The target was bacterial adenylate kinase.

Target sequence: MLNIILIGPPGSGKGTQAKQISTQYNLKHLSTGDILRNEVKNQTPLGLQAKAIMDKGELVSDEIVIGMIKNFIDNTFDVAGFLYDGFPRTVAQAEALNKMLQQKNMVVNAILFMNAPENVFIERMQKRAQIEGRTDDADIHVIKKRLVEYYEKTFPVKEYYEKHFTNAFHTINADQDVNAVFKDICAVIEKL

Starting minibinder: MRKKYTNEEMLDLMIEFLKEKGKSDFVEIFLGSPDKTKNYKNLSKFAEQLYPDFYDEFMIKYN

Computed backbone of the complex, before any changes:
Amino acid sequence: MLNIILIGPPGSGKGTQAKQISTQYNLKHLSTGDILRNEVKNQTPLGLQAKAIMDKGELVSDEIVIGMIKNFIDNTFDVAGFLYDGFPRTVAQAEALNKMLQQKNMVVNAILFMNAPENVFIERMQKRAQIEGRTDDADIHVIKKRLVEYYEKTFPVKEYYEKHFTNAFHTINADQDVNAVFKDICAVIEKL
Amino acid sequence: MRKKYTNEEMLDLMIEFLKEKGKSDFVEIFLGSPDKTKNYKNLSKFAEQLYPDFYDEFMIKYN
């Protein structure tokens, strides 16, 4: 049972790669939003707890989110593993995930870090904004704000995995076309 | 010049955007108030927590 984490900033093409990876390798895409939505809809114990917290305007705790992920893993069958996209987003979440997987006799098999010079991500997001007819300084400001949020919140997760899970950590050159990036990702996964 | 949207307009845009991504059930969790500004702030907050990539895409398009 494979556990693969995909990390990348806005503009990295992470979503496109996630779809291709999941299809190619029969990996279940793991989305905490979808998981929480189903728990709330089905009125599970964790879903009711999460709903009460959200009704107060409070963020759902890592303990609740990890419990929901555990339930999701326990109830998913006929897959080769899981692709983690958008989670973990903090070092605390990464540590909690690693502990939960270890208790299930699982490991994180690969962390795939989508890397390129920052200007590459900015240029990609600017082109998307221009295609939608928005080309001014406010568009650049929004783009830079989203990158700042990424580097403050999510980039420490990359550093955590690189330091503590060095053999599973892989840097993927995101400064390539979609098919070349996917080929590099496949080369990593095929060796797992 | 970039168009600025009110919170009420942003709510309608975010609802449509997330519904196009297949997240109608998630959106409906946050539409329980008659105060559209409150609904937008809640939907935006939890979309950022729970669908961060869609949240980033939305903010780049509309904010």

Every structure, and every gain or loss in binding, was computed rather than measured.

The first variant was p.Leu50Glu + p.Asp56Glu. The binder's Leu50 lay against target Thr32 and Leu36 and shared a backbone hydrogen bond with Gly33, while its Asp56 touched target Pro10 and formed a salt bridge with Arg146. The variant's affinity was estimated to be far lower than that of the start, which remained the working design. No reliable binding arrangement emerged. Putting a charge against a largely nonpolar patch was a plausible cause, though neither swap was tested alone.

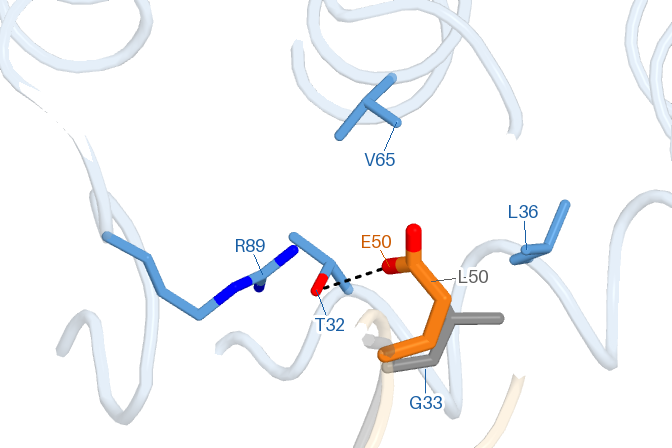
The p.Leu50Glu swap near target Thr32, Gly33 and Leu36, with the old side chain gray, the new one orange and target residues blue. Only one of the repeated predictions is pictured each time, with dashes for its possible hydrogen bonds; the text goes by what most predictions agree on, which may be fewer bonds.

In p.Ile29Arg + p.Glu48Asp, the binder's Ile29 had rested on target Val40 and Lys51, and its Glu48 had paired with target Arg146, near the like-charged Glu149. Following these swaps, the binder was predicted to bind much more weakly. It could not be placed on the target with confidence. Either lost hydrophobic packing or the shorter reach of aspartate might have been responsible.

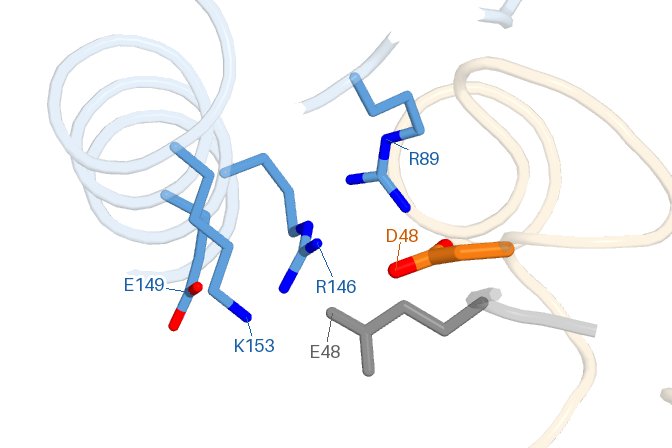
The p.Glu48Asp swap, overlaid on the working design's pose, with target Arg89, Arg146, Glu149 and Lys153.

Next, p.Tyr62Asn replaced a fourth-helix tyrosine that only grazed target Arg134. Computed affinity turned out lower. Asparagine grazed the same residue, while elsewhere binder Leu50 left target Thr32 and binder Lys23 approached the like-charged target Arg37. The cost may therefore have been indirect.

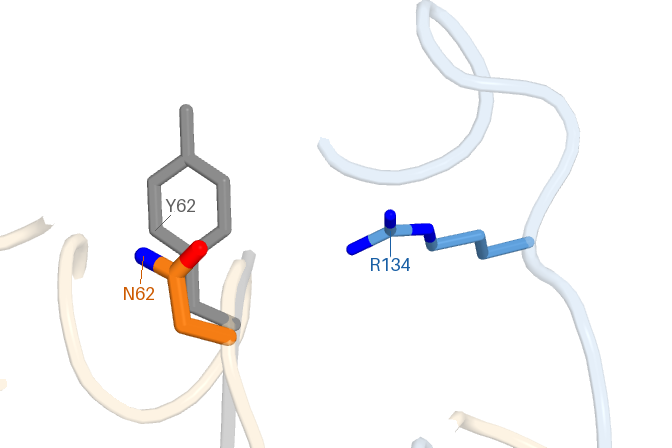
The p.Tyr62Asn swap beside target Arg134.

The variant p.Glu48Phe + p.Glu57Val changed two binder acids: Glu48, the partner of target Arg146, and Glu57, which scarcely reached target Arg128. Predicted affinity was greatly diminished versus the working design. No dependable complex was found. The salt bridge made position 48 the likelier cause, but this pair could not establish that.

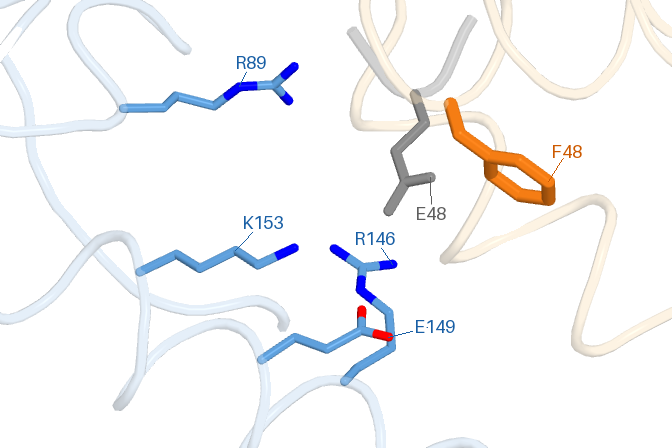
The p.Glu48Phe swap among target Arg89, Arg146, Glu149 and Lys153.

With p.Met14Tyr, the change fell in the binder's first helix, where methionine had no lasting contact with the target. This variant's affinity was estimated to be below that of the working design. Tyrosine made no lasting contact either, and the packing gained elsewhere did not explain the decline.

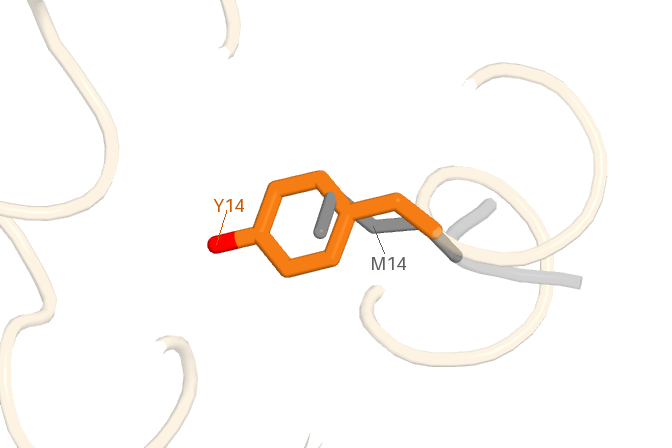
The p.Met14Tyr swap, with no target residue near enough to draw.

The p.Lys45Trp swap altered a third-helix lysine that hydrogen-bonded to the backbone of target Gly57 and leaned on Leu59. Afterward, the binder was expected to bind far more weakly. Tryptophan still met target Leu59, but the bond to Gly57 was gone, as was the one from binder Gln49 to the backbone of target Val60. A bulky ring probably suited this loop less well than a flexible hydrogen-bond donor.

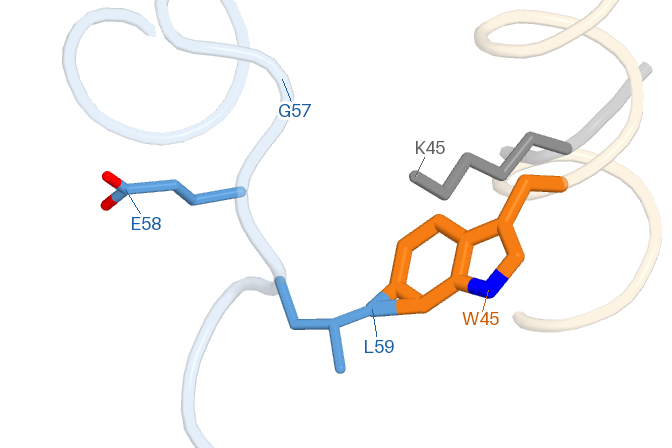
The p.Lys45Trp swap alongside target Gly57, Glu58 and Leu59.

In the second helix, p.Lys23Arg exchanged the lysine that formed a salt bridge with target Asp34. Modelled affinity came out lower. Arginine lost that pairing and sat near the positive target Arg37, while binder Glu48's fellow acid Asp25 lost its bridge to target Lys41. Where the charge sat apparently mattered as well as its sign.

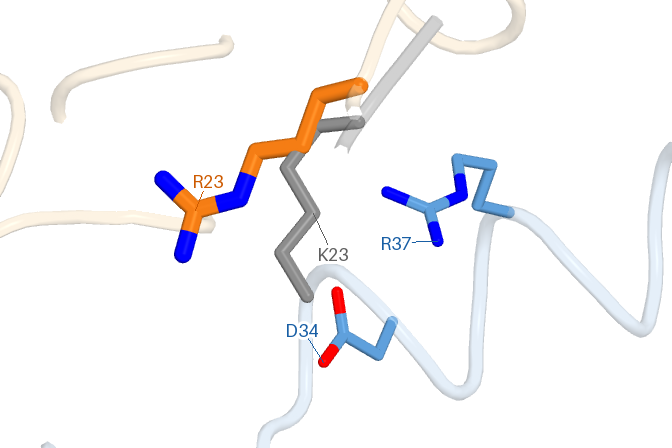
The p.Lys23Arg swap with target Asp34 and Arg37.

Then p.Tyr55Asp put an acid in place of a fourth-helix ring that lay against target Arg146. Affinity was predicted to be diminished relative to the working design. The new aspartate formed a salt bridge with that arginine, but binder Glu48 lost its own. The swap may simply have traded one ion pair for another while giving up aromatic packing.

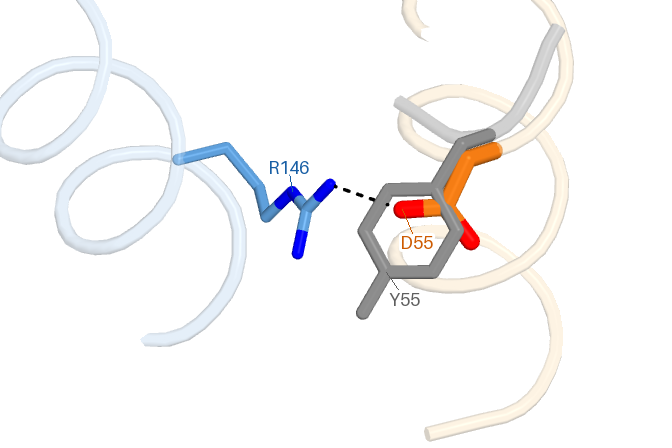
The p.Tyr55Asp swap next to target Arg146.

Tried alone, p.Glu48Phe again removed the glutamate paired with target Arg146. The variant's estimated affinity was far below the working design's. No trustworthy pose emerged, so this swap was damaging even without p.Glu57Val. A nonpolar ring was probably a poor match for such a charged part of the target.

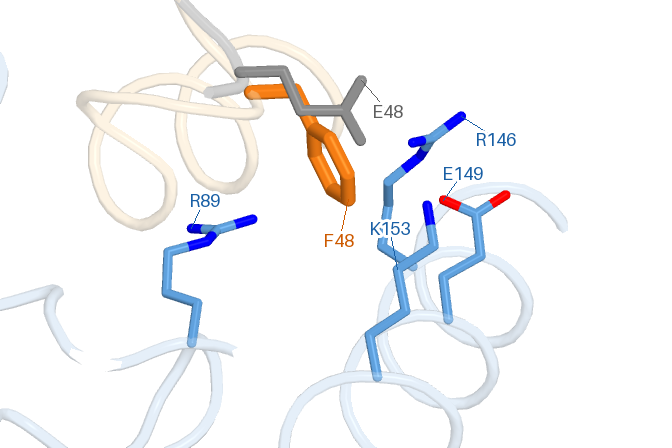
The single p.Glu48Phe swap with target Arg89, Arg146, Glu149 and Lys153.

In p.Asp25Glu + p.Asp53Ser, binder Asp25 had formed salt bridges with target Arg37 and Lys41, and binder Asp53 had paired with target Lys14 close to the negative Asp85. Following these swaps, the binder was predicted to bind more strongly, and this became the working design. Its Glu25 kept both bridges and added packing against target Lys41, while its Ser53 hydrogen-bonded to target Lys14. Binder Ile29 also reached target Arg37. Longer reach at position 25, relief of repulsion at 53, or both could have helped.

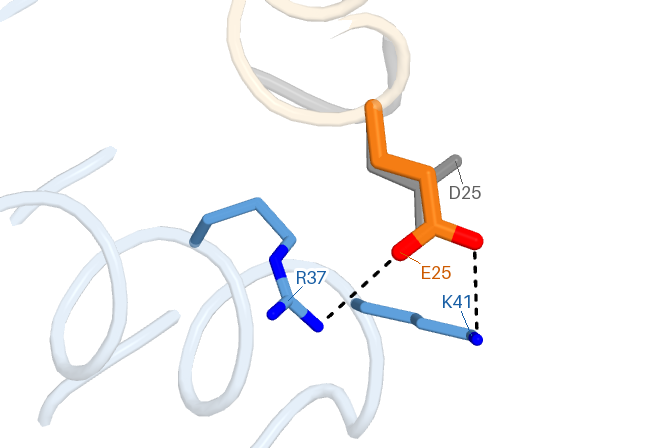
The p.Asp25Glu swap with target Arg37 and Lys41.

On that background came p.Tyr51His + p.Asn63Phe. The binder's loop residue Tyr51 had nestled against target Gly33 and Asp34, hydrogen-bonding to both, whereas its terminal Asn63 only brushed target Val142. Computed affinity turned out much lower. The complex could not be modelled with confidence. Losing the tyrosine's close fit seemed the likelier reason, although the swaps were not separated.

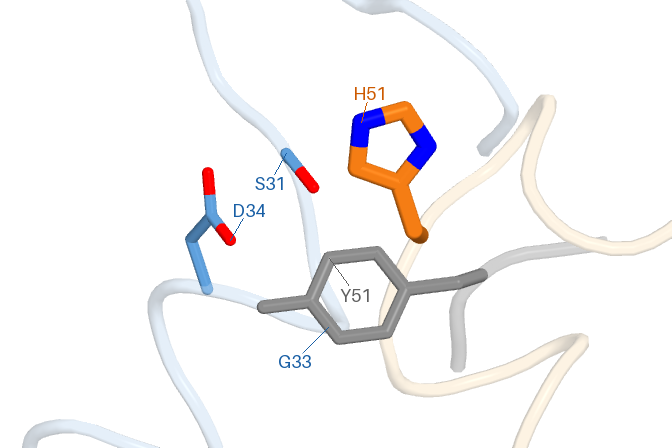
The p.Tyr51His swap near target Ser31, Gly33 and Asp34.

The p.Leu50Phe swap enlarged the leucine seated against target Thr32, Gly33 and Leu36. Predicted affinity was reduced versus the working design. Phenylalanine kept the backbone hydrogen bonds and extended to target Val60 and Val65, but binder Glu25 lost its hold on target Lys41. The larger ring may have shifted the neighboring helix, offsetting the extra local packing.

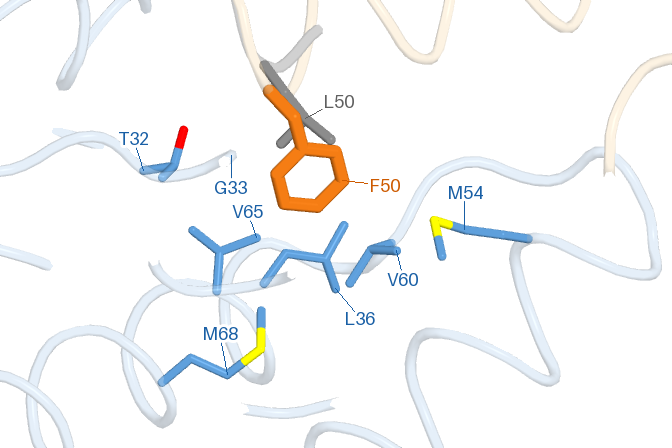
The p.Leu50Phe swap among target Thr32, Gly33, Leu36, Val60 and Val65.

For p.Phe26Gln + p.Asp56Phe, the binder residues replaced were Phe26, which rested on target Arg37, and Asp56, which met target Pro10 and Arg146. This variant's affinity was estimated to be far lower than the working design's. It had no convincing bound arrangement. Removing either the aromatic contact or the salt bridge to target Arg146 could have accounted for that.

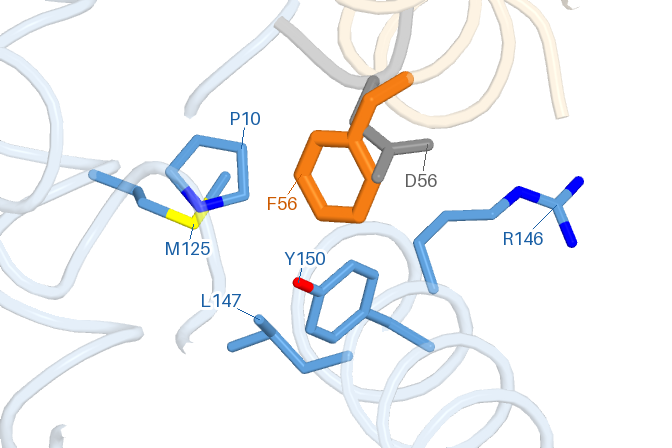
The p.Asp56Phe swap with target Pro10, Met125, Arg146 and Tyr150.

The single swap p.Phe26Glu put a negative charge where the ring had lain against target Arg37. With it, the binder was expected to bind much more weakly. No reliable pose was obtained, despite the possibility of an ion pair. This position seemed to need hydrophobic bulk more than a complementary charge.

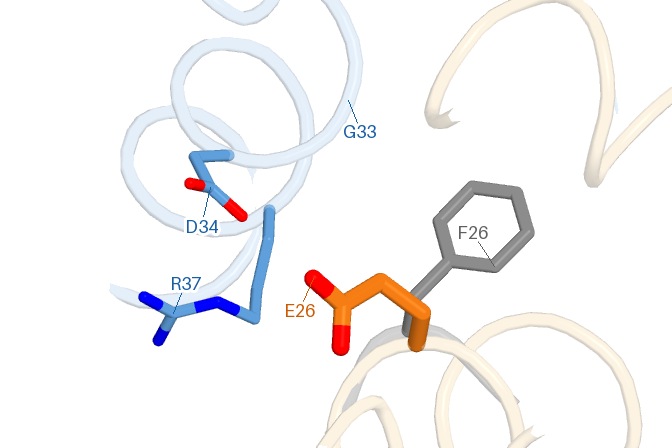
The p.Phe26Glu swap beside target Gly33, Asp34 and Arg37.

With p.Phe26Leu, the same ring on target Arg37 gave way to a smaller hydrophobic side chain. Modelled affinity proved lower. Leucine only skimmed target Met54, and although a binder loop gained contacts with target Asp55, binder Phe30, Phe46 and Tyr51 each lost some packing. The drop was milder than with glutamate, suggesting that hydrophobicity supplied part of what the ring offered, and size or shape the rest.

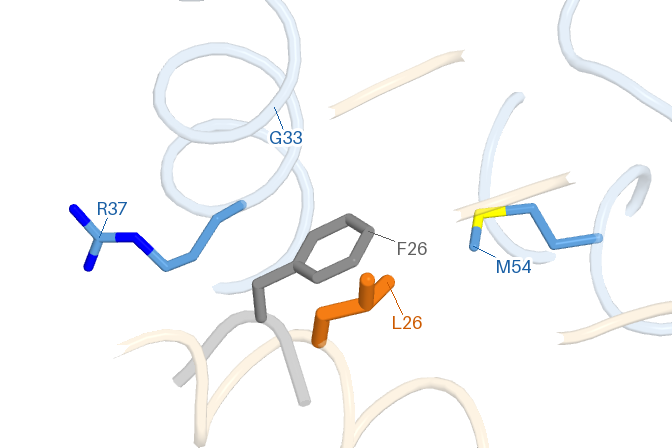
The p.Phe26Leu swap with target Gly33, Arg37 and Met54.

Further along the second helix, p.Ile29Leu + p.Phe30Leu changed an isoleucine touching target Arg37, Val40 and Lys51 and a phenylalanine touching target Met54. Computed affinity was sharply diminished versus the working design. The leucines kept most of those contacts, but binder positions 26 and 29 both stopped packing against target Arg37. Side-chain shape probably mattered along this face, though the loss could not be assigned to either swap.

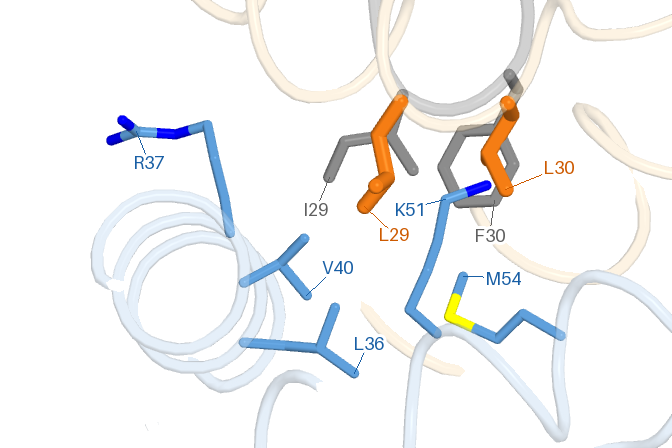
The p.Ile29Leu + p.Phe30Leu swaps with target Arg37, Val40, Lys51 and Met54.

The variant p.Glu48Tyr + p.Asp56Ala replaced binder Glu48, by then paired with target Lys153, and binder Asp56, which touched target Pro10 and paired with Arg146. Its affinity was estimated to be far below that of the working design. Tyrosine made hydrogen bonds with target Lys153 and Arg89, and alanine still touched Pro10, but both salt bridges were gone. Neutral contacts apparently could not replace charge pairing on this basic surface.

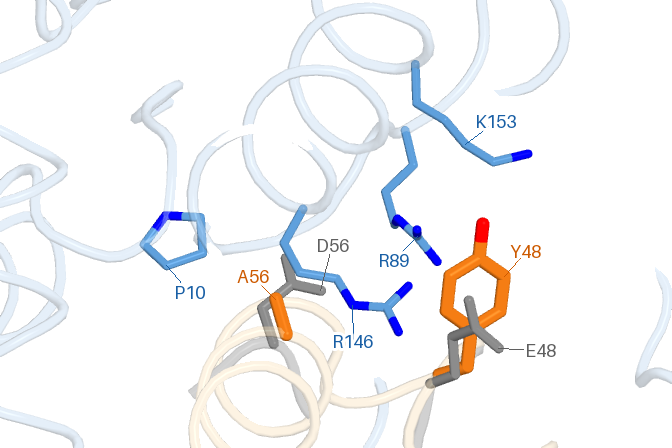
The p.Glu48Tyr + p.Asp56Ala swaps with target Pro10, Arg89, Arg146 and Lys153.

In the third helix, p.Asn42Thr replaced an asparagine with no persistent target contact. Following this swap, the binder was predicted to bind more strongly, and the change was kept. Threonine settled against target Gly57, and binder Ser33 and Pro34 engaged target Asp55. Binder Phe26 moved from target Arg37 to Met54, which binder Phe30 no longer touched. The small branched side chain may have helped seat the binder against this stretch of the target.

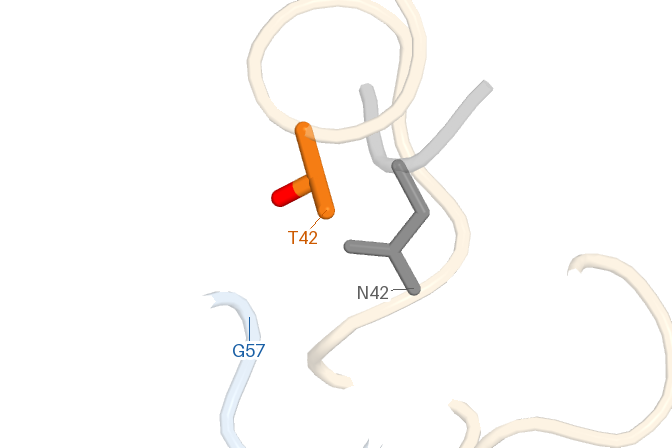
The p.Asn42Thr swap beside target Gly57.

The best design overall carried p.Asp25Glu + p.Asn42Thr + p.Asp53Ser. It was predicted to bind far more strongly than the start, with a confidently modelled interface.

Final sequence: MRKKYTNEEMLDLMIEFLKEKGKSEFVEIFLGSPDKTKNYKTLSKFAEQLYPSFYDEFMIKYN

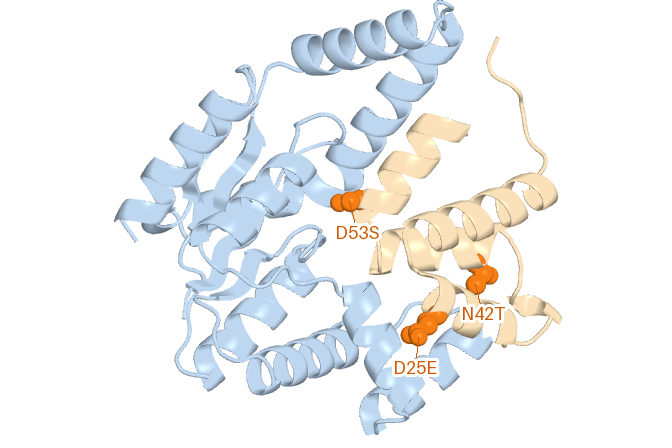
The whole final complex, with the target pale blue, the binder pale orange and side chains that differ from the start as orange spheres.

The predictions favored a binder with closely fitted hydrophobic residues flanked by matched charges. On the binder, Leu50 and Tyr51 covered the target's Thr32 to Leu36 stretch, Ile29 lay along the same helix, and Phe26 and Phe46 met target Met54. Position 26 did best with an aromatic ring, and position 50 with leucine rather than something larger. Along the target loop from Gly57 to Val60, the preferred binder offered a compact Thr42 and hydrogen bonds from Lys45 and Gln49.

The favored charges were binder Lys23 facing target Asp34, and acids at binder positions 25, 48 and 56 facing target Arg37, Lys153 and Arg146, respectively. Neutral serine at position 53 was supported only together with Glu25, and it had no steady contact in the final model. The predictions argued against a charge at binder position 26, bulky rings at 45 or 48, and trading packing for a competing salt bridge at 55. They also cautioned against assuming that conservative swaps, or swaps away from the interface, were harmless.